# Fitting a helical minibinder to an arginine-rich cupin surface

How do you bind a site that mixes greasy side chains with polar loops and plenty of positive charge? Nonpolar surface benefits from being covered, while arginines and threonines that lose their water need new partners. That was the problem posed by this target, a bacterial quercetin dioxygenase-like cupin family protein.

Target sequence: MRPNQYGMLQSTLVAMTLLAVPAVGQAQTIVKYNAIVAKPGPAATFTGRVTVRRLTSATPPGQAGTALVTFAPGARSNWHTHPAGQTLHVMRGCGWTQEWGGPVALICRGDTVYVKPGVRHWHGSTTTTGMSHLAISETLDGKNVNWLEPVTDTQFKGPRR

Starting binder, 63 residues: MTKDELFEKLFDPVEVEASRLAESPVEASGGKISIPEFEKHAKEVGKEAQAIKKEIKKLVDAL

In silico complex, binder last:
């Protein structure tokens, strides 16, 4: 008769693993308006006096960047494309926008413009008054925008009636 | 600050207000204003803003 082998039980230490729950949520990022440096729009990509305030940059996994762009009278972007499209929302004033081969359109405060990926377009103020818009665009394969030629004074005209 | 910086500080609110005045009849019409009517209004606003710009420039240059 063999002795009971129960001595090998088996006070298995149940290691109570306290999983450290990470602190709930990182604080949101608040970009204060007075902390944003307004920069001149580059003369290579804008005509006239343009001011750019970058609000947010694409931060993976998100791809969207945002900027507030202000155009003095007569100012406008070059022709350009966005590989993932562009949304504009007019914050103040009225301006003009045009897709290549299309008519110039008037846009004013509260209007939203969506330009499809790869479509050549431009936007800016009118000849007589300024405009500000929010620009929303996404980075695709490391690219956000493809800048083309300036909009000439002959092209920079208001909508036909 | 430089005279150019002073001029920009004094004129910036005028340019902002001119842009707001240009948009107001568009908002009031619910976006239904005609293009000729908008252009006439925007030209009048721009002309007034330009006149103010010239006066500010004259005063700043006199400093």
């Amino acid at each position: 008769m063999r002795p009971n082998q129960y001595g090998m039980l088996q006070s298995t230490l149940v290691a109570m693993t306290l999983l450290a729950v990470p602190a709930v949520g990182q604080a949101q990022t608040i970009v204060k308006y007075n902390a944003i440096v307004a920069k001149p729009g580059p003369a290579a990509t804008f005509t006239g006096r343009v001011t750019v305030r970058r609000l947010t940059s694409a931060t993976p996994p998100g791809q969207a960047g945002t900027a507030l762009v202000t155009f003095a009278p007569g100012a406008r972007s070059n022709w350009h494309t966005h590989p993932a499209g562009q949304t504009l929302h007019v914050m103040r004033g009225c301006g003009w926008t045009q897709e290549w081969g299309g008519p110039v359109a008037l846009i004013c405060r509260g209007d939203t413009v969506y330009v499809k990926p790869g479509v050549r377009h431009w936007h800016g103020s009118t000849t007589t008054t300024g405009m500000s818009h929010l620009a929303i665009s996404e980075t695709l394969d490391g690219k956000n925008v493809n800048w083309l030629e300036p909009v000439t004074d002959t092209q920079f005209k208001g909508p036909r009636r | 600050m430089t005279k150019d910086e002073l001029f920009e500080k004094l004129f910036d609110p005028v340019e902002v207000e001119a842009s707001r005045l240009a948009e107001s009849p568009v908002e009031a019409s619910g976006g239904k204003i005609s293009i000729p009517e908008f252009e006439k209004h925007a030209k009048e606003v721009g002309k007034e803003a330009q006149a103010i710009k010239k006066e500010i420039k004259k005063l700043v240059d006199a400093l």

All structures and outcomes here were computed, so the binding calls describe predicted interface quality with no experiment behind them.

In the starting model, binder helix 1 ran past target R49, R92, C108 and R109. Helix 2 covered target C94 and L106 and reached the loop bearing T126, T128 and T129. A script chose the replacements, making each candidate from the best design so far, which I call the parent sequence.

## 1. F11L/S24E

Binder F11 and S24 both sat in helix 1, neither in lasting contact with the target. The F11L/S24E form was predicted to perform better than the starting design, and it became the parent sequence.

L11 grazed target R49, E24 stayed clear of the target, and binder I35 picked up target R161. These contacts explained little, and this comparison could not separate the two replacements.

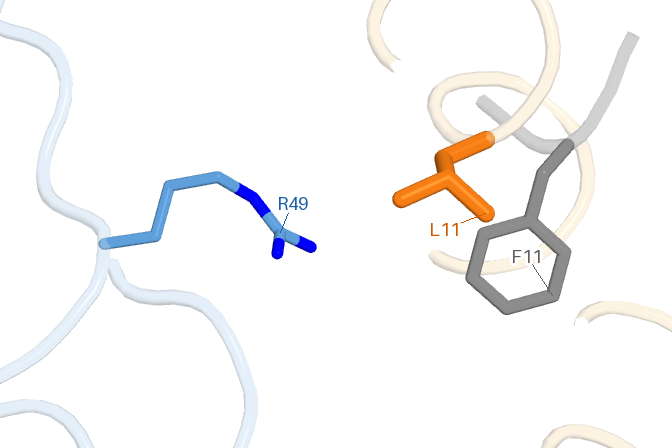
F11L beside target R49, with the old side chain in gray, the new one in orange and target residues in blue. Dashes in these pictures mark polar contacts in a single prediction; the text counts only contacts that most of the models share.

## 2. R20E

Binder R20, in helix 1, lay against target R92. The model said R20E left the interface intact, so the parent sequence stayed.

E20 rested on R92 too, without forming a salt bridge. Since either charge served, this position probably offered mainly the contact surface of its side chain.

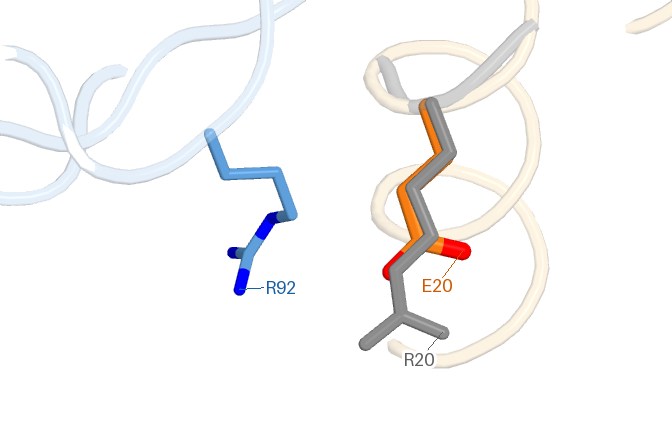
R20E with target R92.

## 3. I35E

In helix 2, binder I35 nestled against target L106, P159 and R161. The computed binding call for I35E was a loss, and the candidate was dropped.

E35 kept L106 and P159 but lost R161, and it made no salt bridge despite the nearby arginines. A carboxylate beside leucine and proline probably gave up water with little in return.

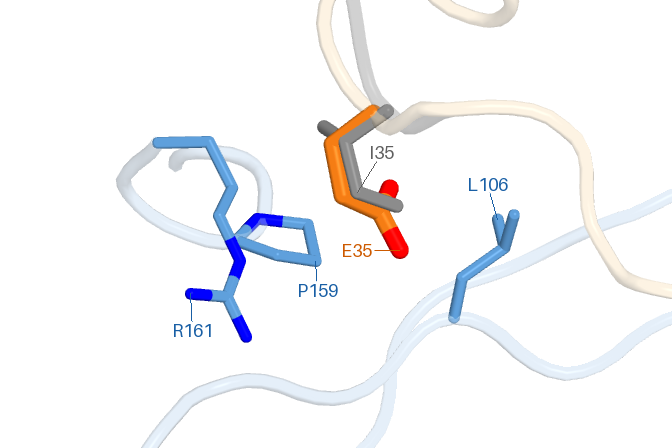
I35E among target L106, P159 and R161.

## 4. I35Q

The same isoleucine, touching target L106, P159 and R161, next became glutamine. I35Q was predicted to weaken the interaction and was not kept.

Q35 held P159 and R161 and made a backbone-to-backbone hydrogen bond with the latter, but it left L106. Binder S19 also gained a hydrogen bond to the backbone of target G130. With both a charged and a neutral polar residue falling short, position 35 appeared to need nonpolar bulk.

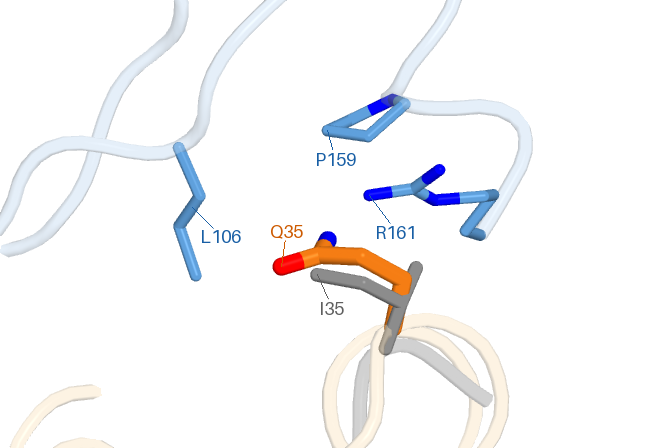
I35Q among target L106, P159 and R161.

## 5. E15A

Binder E15, in helix 1, formed a salt bridge with target R49. In the prediction, the E15A form performed on a par with the parent sequence, which was retained.

A15 had no persistent target partner. Elsewhere, binder S19 bonded to the backbone of target G130, and binder I35 traded target P159 for W96 and R160. Either the salt bridge was worth little, as is common for exposed ion pairs, or those shifts compensated.

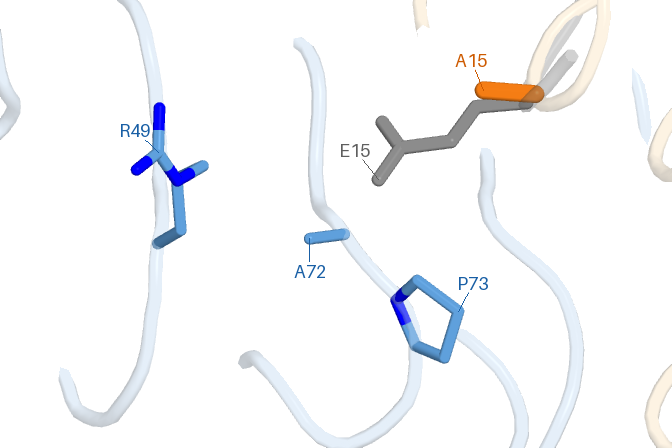
E15A near target R49, A72 and P73.

## 6. L11F

Binder L11, which brushed target R49, was returned to phenylalanine. The model said L11F left the interface about as good as before, and the parent sequence kept its leucine.

F11 again made no lasting contact, while binder E15 reached target A72 and binder R20 sat close to the similarly charged target R92. This candidate amounted to the starting design plus S24E, which suggested that E24 accounted for more of the first gain, though no target contact showed how.

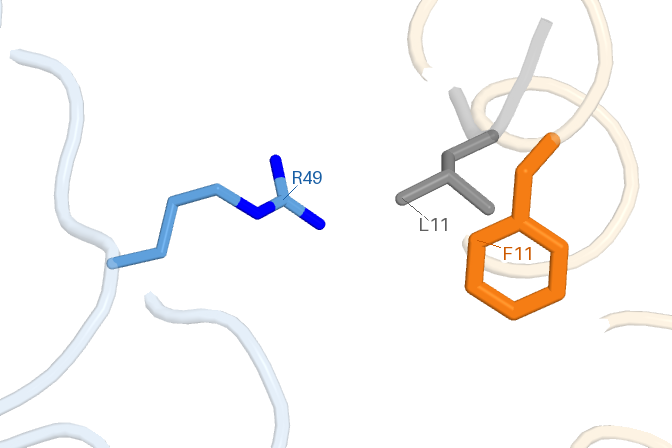
L11F beside target R49.

## 7. G46A

Binder G46, in helix 2, lightly touched target T128 and T129. The predicted binding call for G46A was no change, so glycine stayed.

A46 skimmed only T128. Binder A42 lost its backbone hydrogen bond to target T128, and binder F38 and I35 lost target T126 and R161, respectively. The interface seemed able to shift around the added methyl group at little cost.

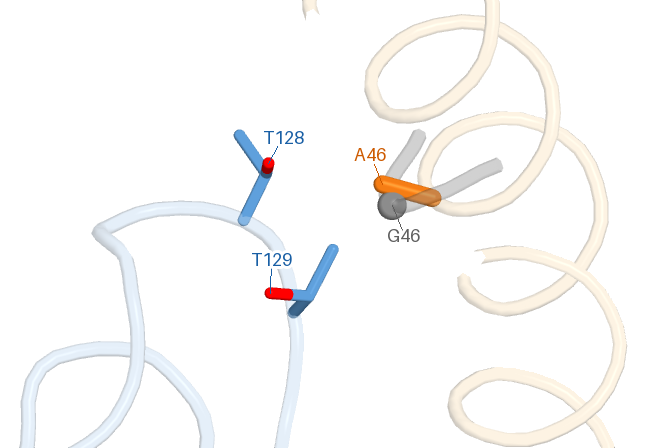
G46A next to target T128 and T129.

## 8. A22I/V26K

In helix 1, binder A22 sat against target T129 and binder V26 against target C108. The thing to know about A22I/V26K is that it greatly weakened the predicted interaction, and it was discarded.

The binder could no longer be placed reliably, so there were no new contacts to read. Isoleucine may have crowded the threonine loop, or lysine may have brought charge into a nonpolar contact. Either could have been responsible.

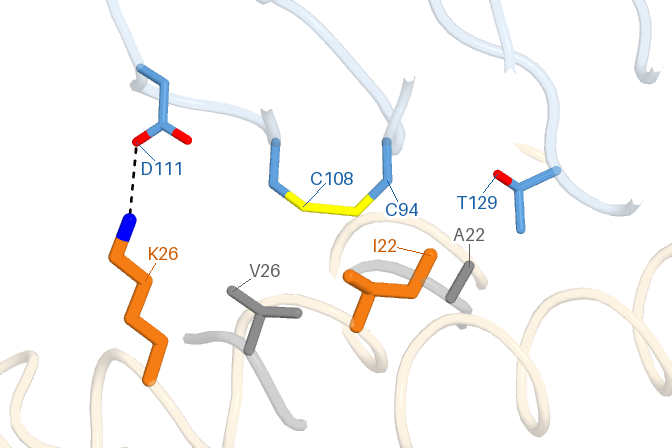
A22I/V26K with target C94, C108, D111 and T129.

## 9. A49L

Binder A49, in helix 2, had no consistent contact with the target. The A49L form was predicted to perform far better than the parent sequence and took its place.

L49 just reached target P73 and T128, and binder R20 came close to the charge of target R92. Such light contacts hardly explained so large a gain. Leucine may have covered the edge of the interface or steadied the binder's own helices.

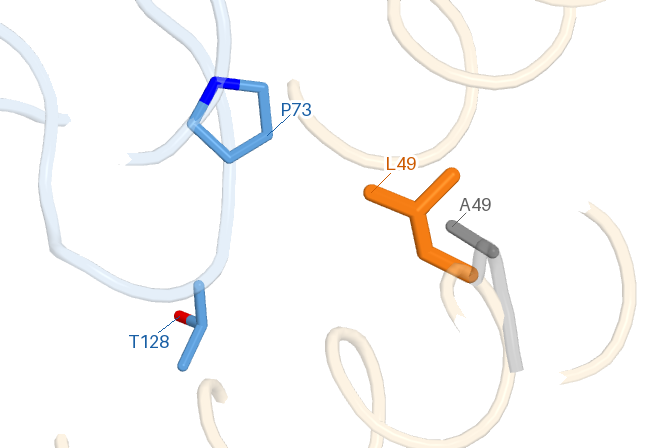
A49L near target P73 and T128.

## 10. S19L/A42S

Binder S19, in helix 1, hydrogen-bonded to target R92 and touched G130, while the backbone of binder A42, in helix 2, bonded to target T128. The model said S19L/A42S weakened the interface severely, and neither replacement was kept.

L19 pressed against target R92, G93, G130 and M131 but lacked the hydrogen bond, and binder V16 and R20 lost hold of R92. S42 kept the backbone bond and added hydrogen bonds to target T126, T128 and T129. Extra contacts can carry costs: leucine may have displaced R92, or burying the serine hydroxyl may have cost more than its bonds repaid.

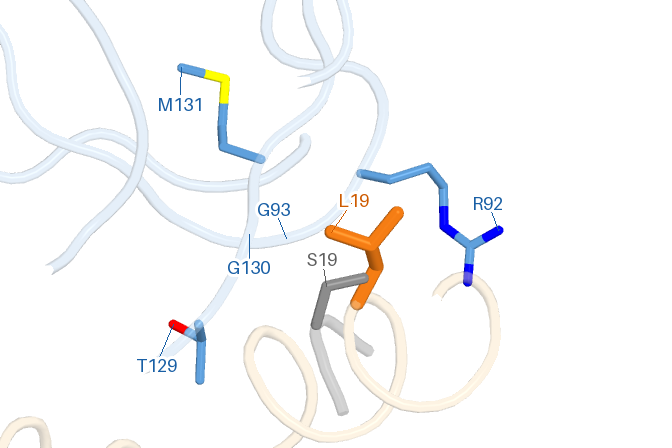
S19L among target R92, G93, T129, G130 and M131.

## 11. E27K

Binder E27, in helix 1, made a salt bridge with target R109. The computed binding call for E27K was a gain, and this candidate became the parent sequence.

K27 put a positive charge near R109, which on its own should have been unfavorable. However, binder I35 exchanged target P159 for W96 and R160, and binder F38 also reached W96. Better seating of helix 2 on the tryptophan may have outweighed the repulsion, though a similar I35 shift in candidate 5 had brought no net gain.

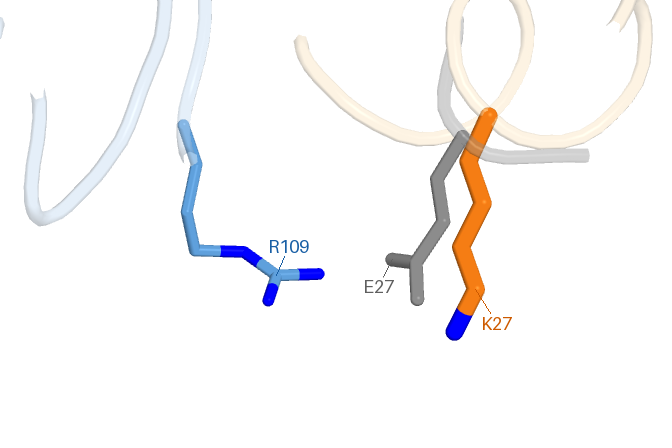
E27K beside target R109.

## 12. E8R/E23Q

In helix 1, binder E8 leaned on target R49. Binder E23 lay against target G93 and R109, hydrogen-bonding to the glycine backbone and forming a salt bridge with the arginine. E8R/E23Q sharply weakened the predicted interaction and was dropped.

No trustworthy binding geometry emerged. Removing two acids and adding an arginine plausibly made the binder too positive for this site, and the loss of E23's salt bridge was a reasonable suspect, but neither replacement was tested alone.

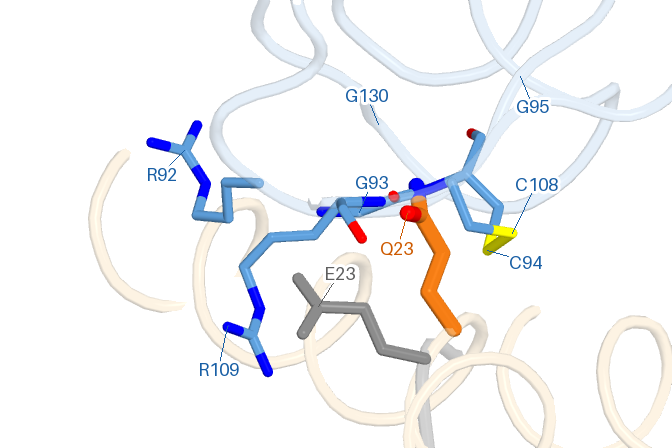
E23Q laid onto the earlier design's pose, with target residues including R92, G93, C108 and R109.

## 13. A18K/I35M

Binder A18, in helix 1, grazed target T129, while binder I35 now contacted target W96, L106, R160 and R161. The A18K/I35M form was predicted to perform far worse than the parent sequence and was set aside.

K18 hydrogen-bonded to the backbone of target T128, and M35 swapped target R161 for A105. Binder E15 lost its salt bridge, F38 its contact with target W96, and A42 its bond to target T128. Changes across both helices suggested a shifted binder, which either longer side chain could have caused.

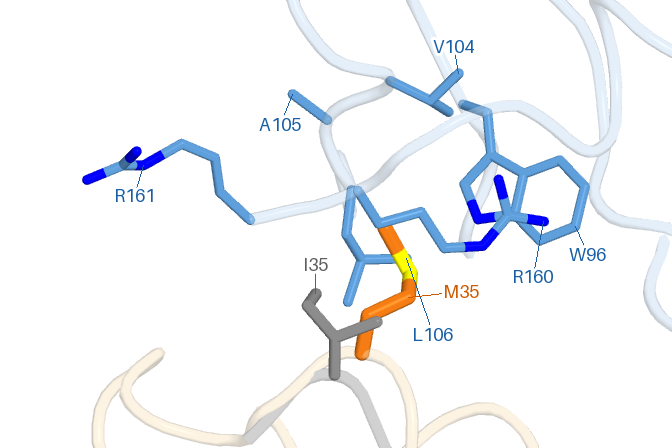
I35M with target W96, V104, A105, L106, R160 and R161.

## 14. E8D/S19E

Binder E8 touched target R49, and binder S19 sat against target R92 and G130, hydrogen-bonding to the arginine. The model said E8D/S19E weakened the interface, so the parent sequence stood.

The shorter D8 fell out of contact. E19 formed a salt bridge with target R92 and touched G93 and G130, but binder R20 lost R92. As in candidate 10, a larger residue at 19 came with disturbed packing around that arginine, hinting at limited room, although a second replacement clouded both cases.

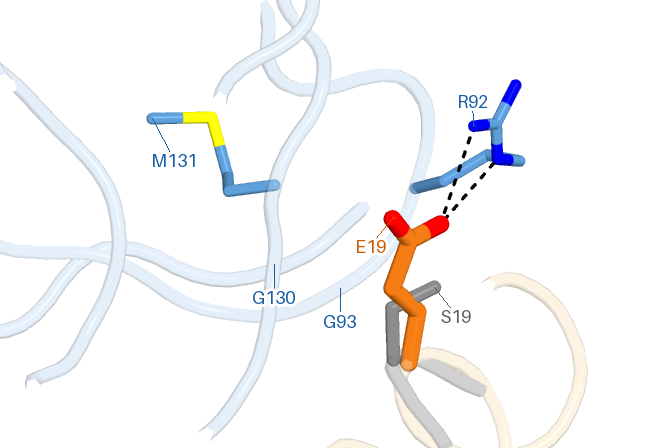
S19E among target R92, G93, G130 and M131.

## 15. G46A

Binder G46 still brushed target T128 and T129 when alanine was tried again, now in a parent sequence carrying A49L and E27K. The predicted binding call for G46A was a large loss, and glycine remained.

A46 now sat firmly against target T128. Binder A42 lost its backbone bond to that threonine, but this had also happened in candidate 7 without penalty. Perhaps L49, about one helical turn away, left less freedom to accommodate a methyl group. Tolerance in one background did not carry over to another.

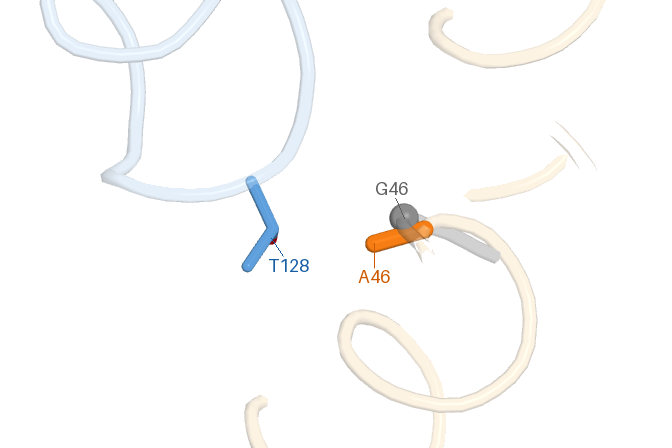
G46A next to target T128.

## 16. L11F/E39R

Binder L11 skimmed target R49, while binder E39, in helix 2, lay on target W96 and formed a salt bridge with R160. The thing to know about L11F/E39R is that it weakened the modelled interaction, so it was not carried forward.

F11 stayed off the target. R39 left W96 and rested against R160, positive against positive, and binder R20 also neared the charge of target R92. Since L11F had been neutral in an earlier background, the charge reversal was the likelier cause.

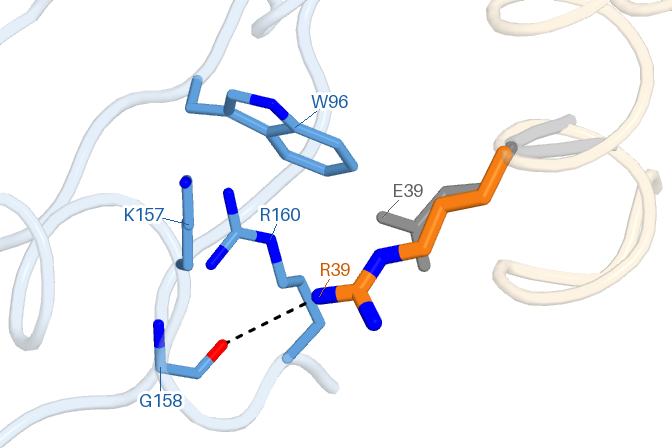
E39R with target W96, K157, G158 and R160.

## 17. E15Y/F38V

Binder E15 paired with target R49, and binder F38, in helix 2, covered target C94, W96, L106 and T126. The E15Y/F38V form was predicted to perform far worse than the parent sequence and was rejected.

The model found no dependable placement for the binder. Valine probably could not fill the space of the aromatic ring. The earlier tolerance of E15A also pointed toward F38V, although a bulky tyrosine at 15 might have caused trouble of its own.

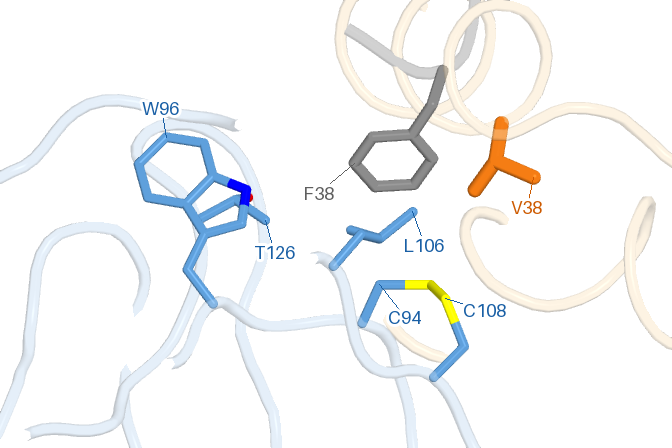
F38V among target C94, W96, L106, C108 and T126.

## The resulting design

Candidate 11 was the best overall, carrying F11L/S24E/E27K/A49L. It was predicted to be far better than the start, with a confidently modelled interface.

Final sequence: MTKDELFEKLLDPVEVEASRLAEEPVKASGGKISIPEFEKHAKEVGKELQAIKKEIKKLVDAL

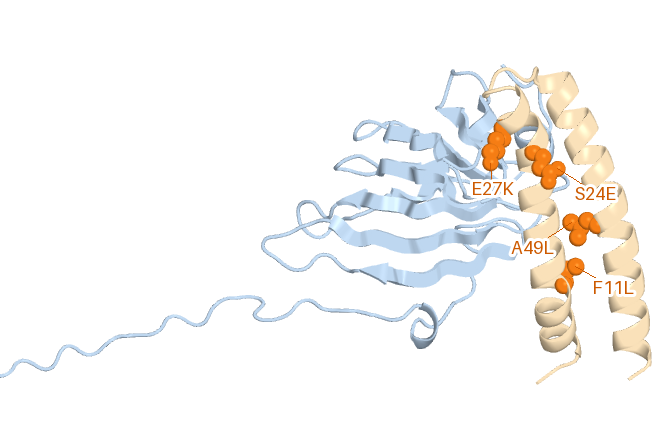
The whole final complex, with the target in pale blue, the binder in pale orange and side chains that differ from the start as orange spheres.

## What this target wants from a binder

The predictions favored a nonpolar center on helix 2, with binder I35 and F38 covering the target patch around C94, W96 and L106. Polar replacements at 35 did worse, and the aromatic ring at 38 looked worth keeping. Leucine at binder position 49 gave the largest predicted gain despite only light contact.

Against the target's loops, the predictions favored small binder residues. The evidence was clearest for G46 in the final background. It was only suggestive for A18, S19, A22 and A42, which were enlarged only alongside other replacements. The same caveat applied to keeping a nonpolar V26 against target C108.

Charge preferences were local. The favored designs retained binder E23 by target G93 and R109, and binder E39 near target R160. Yet binder E15 was dispensable when tested, an acid at 20 added nothing, and lysine beat glutamate at 27. The predictions therefore argued against pairing every target arginine with an acid, and against adding bulk or hydrogen bonds at the expense of the close nonpolar fit.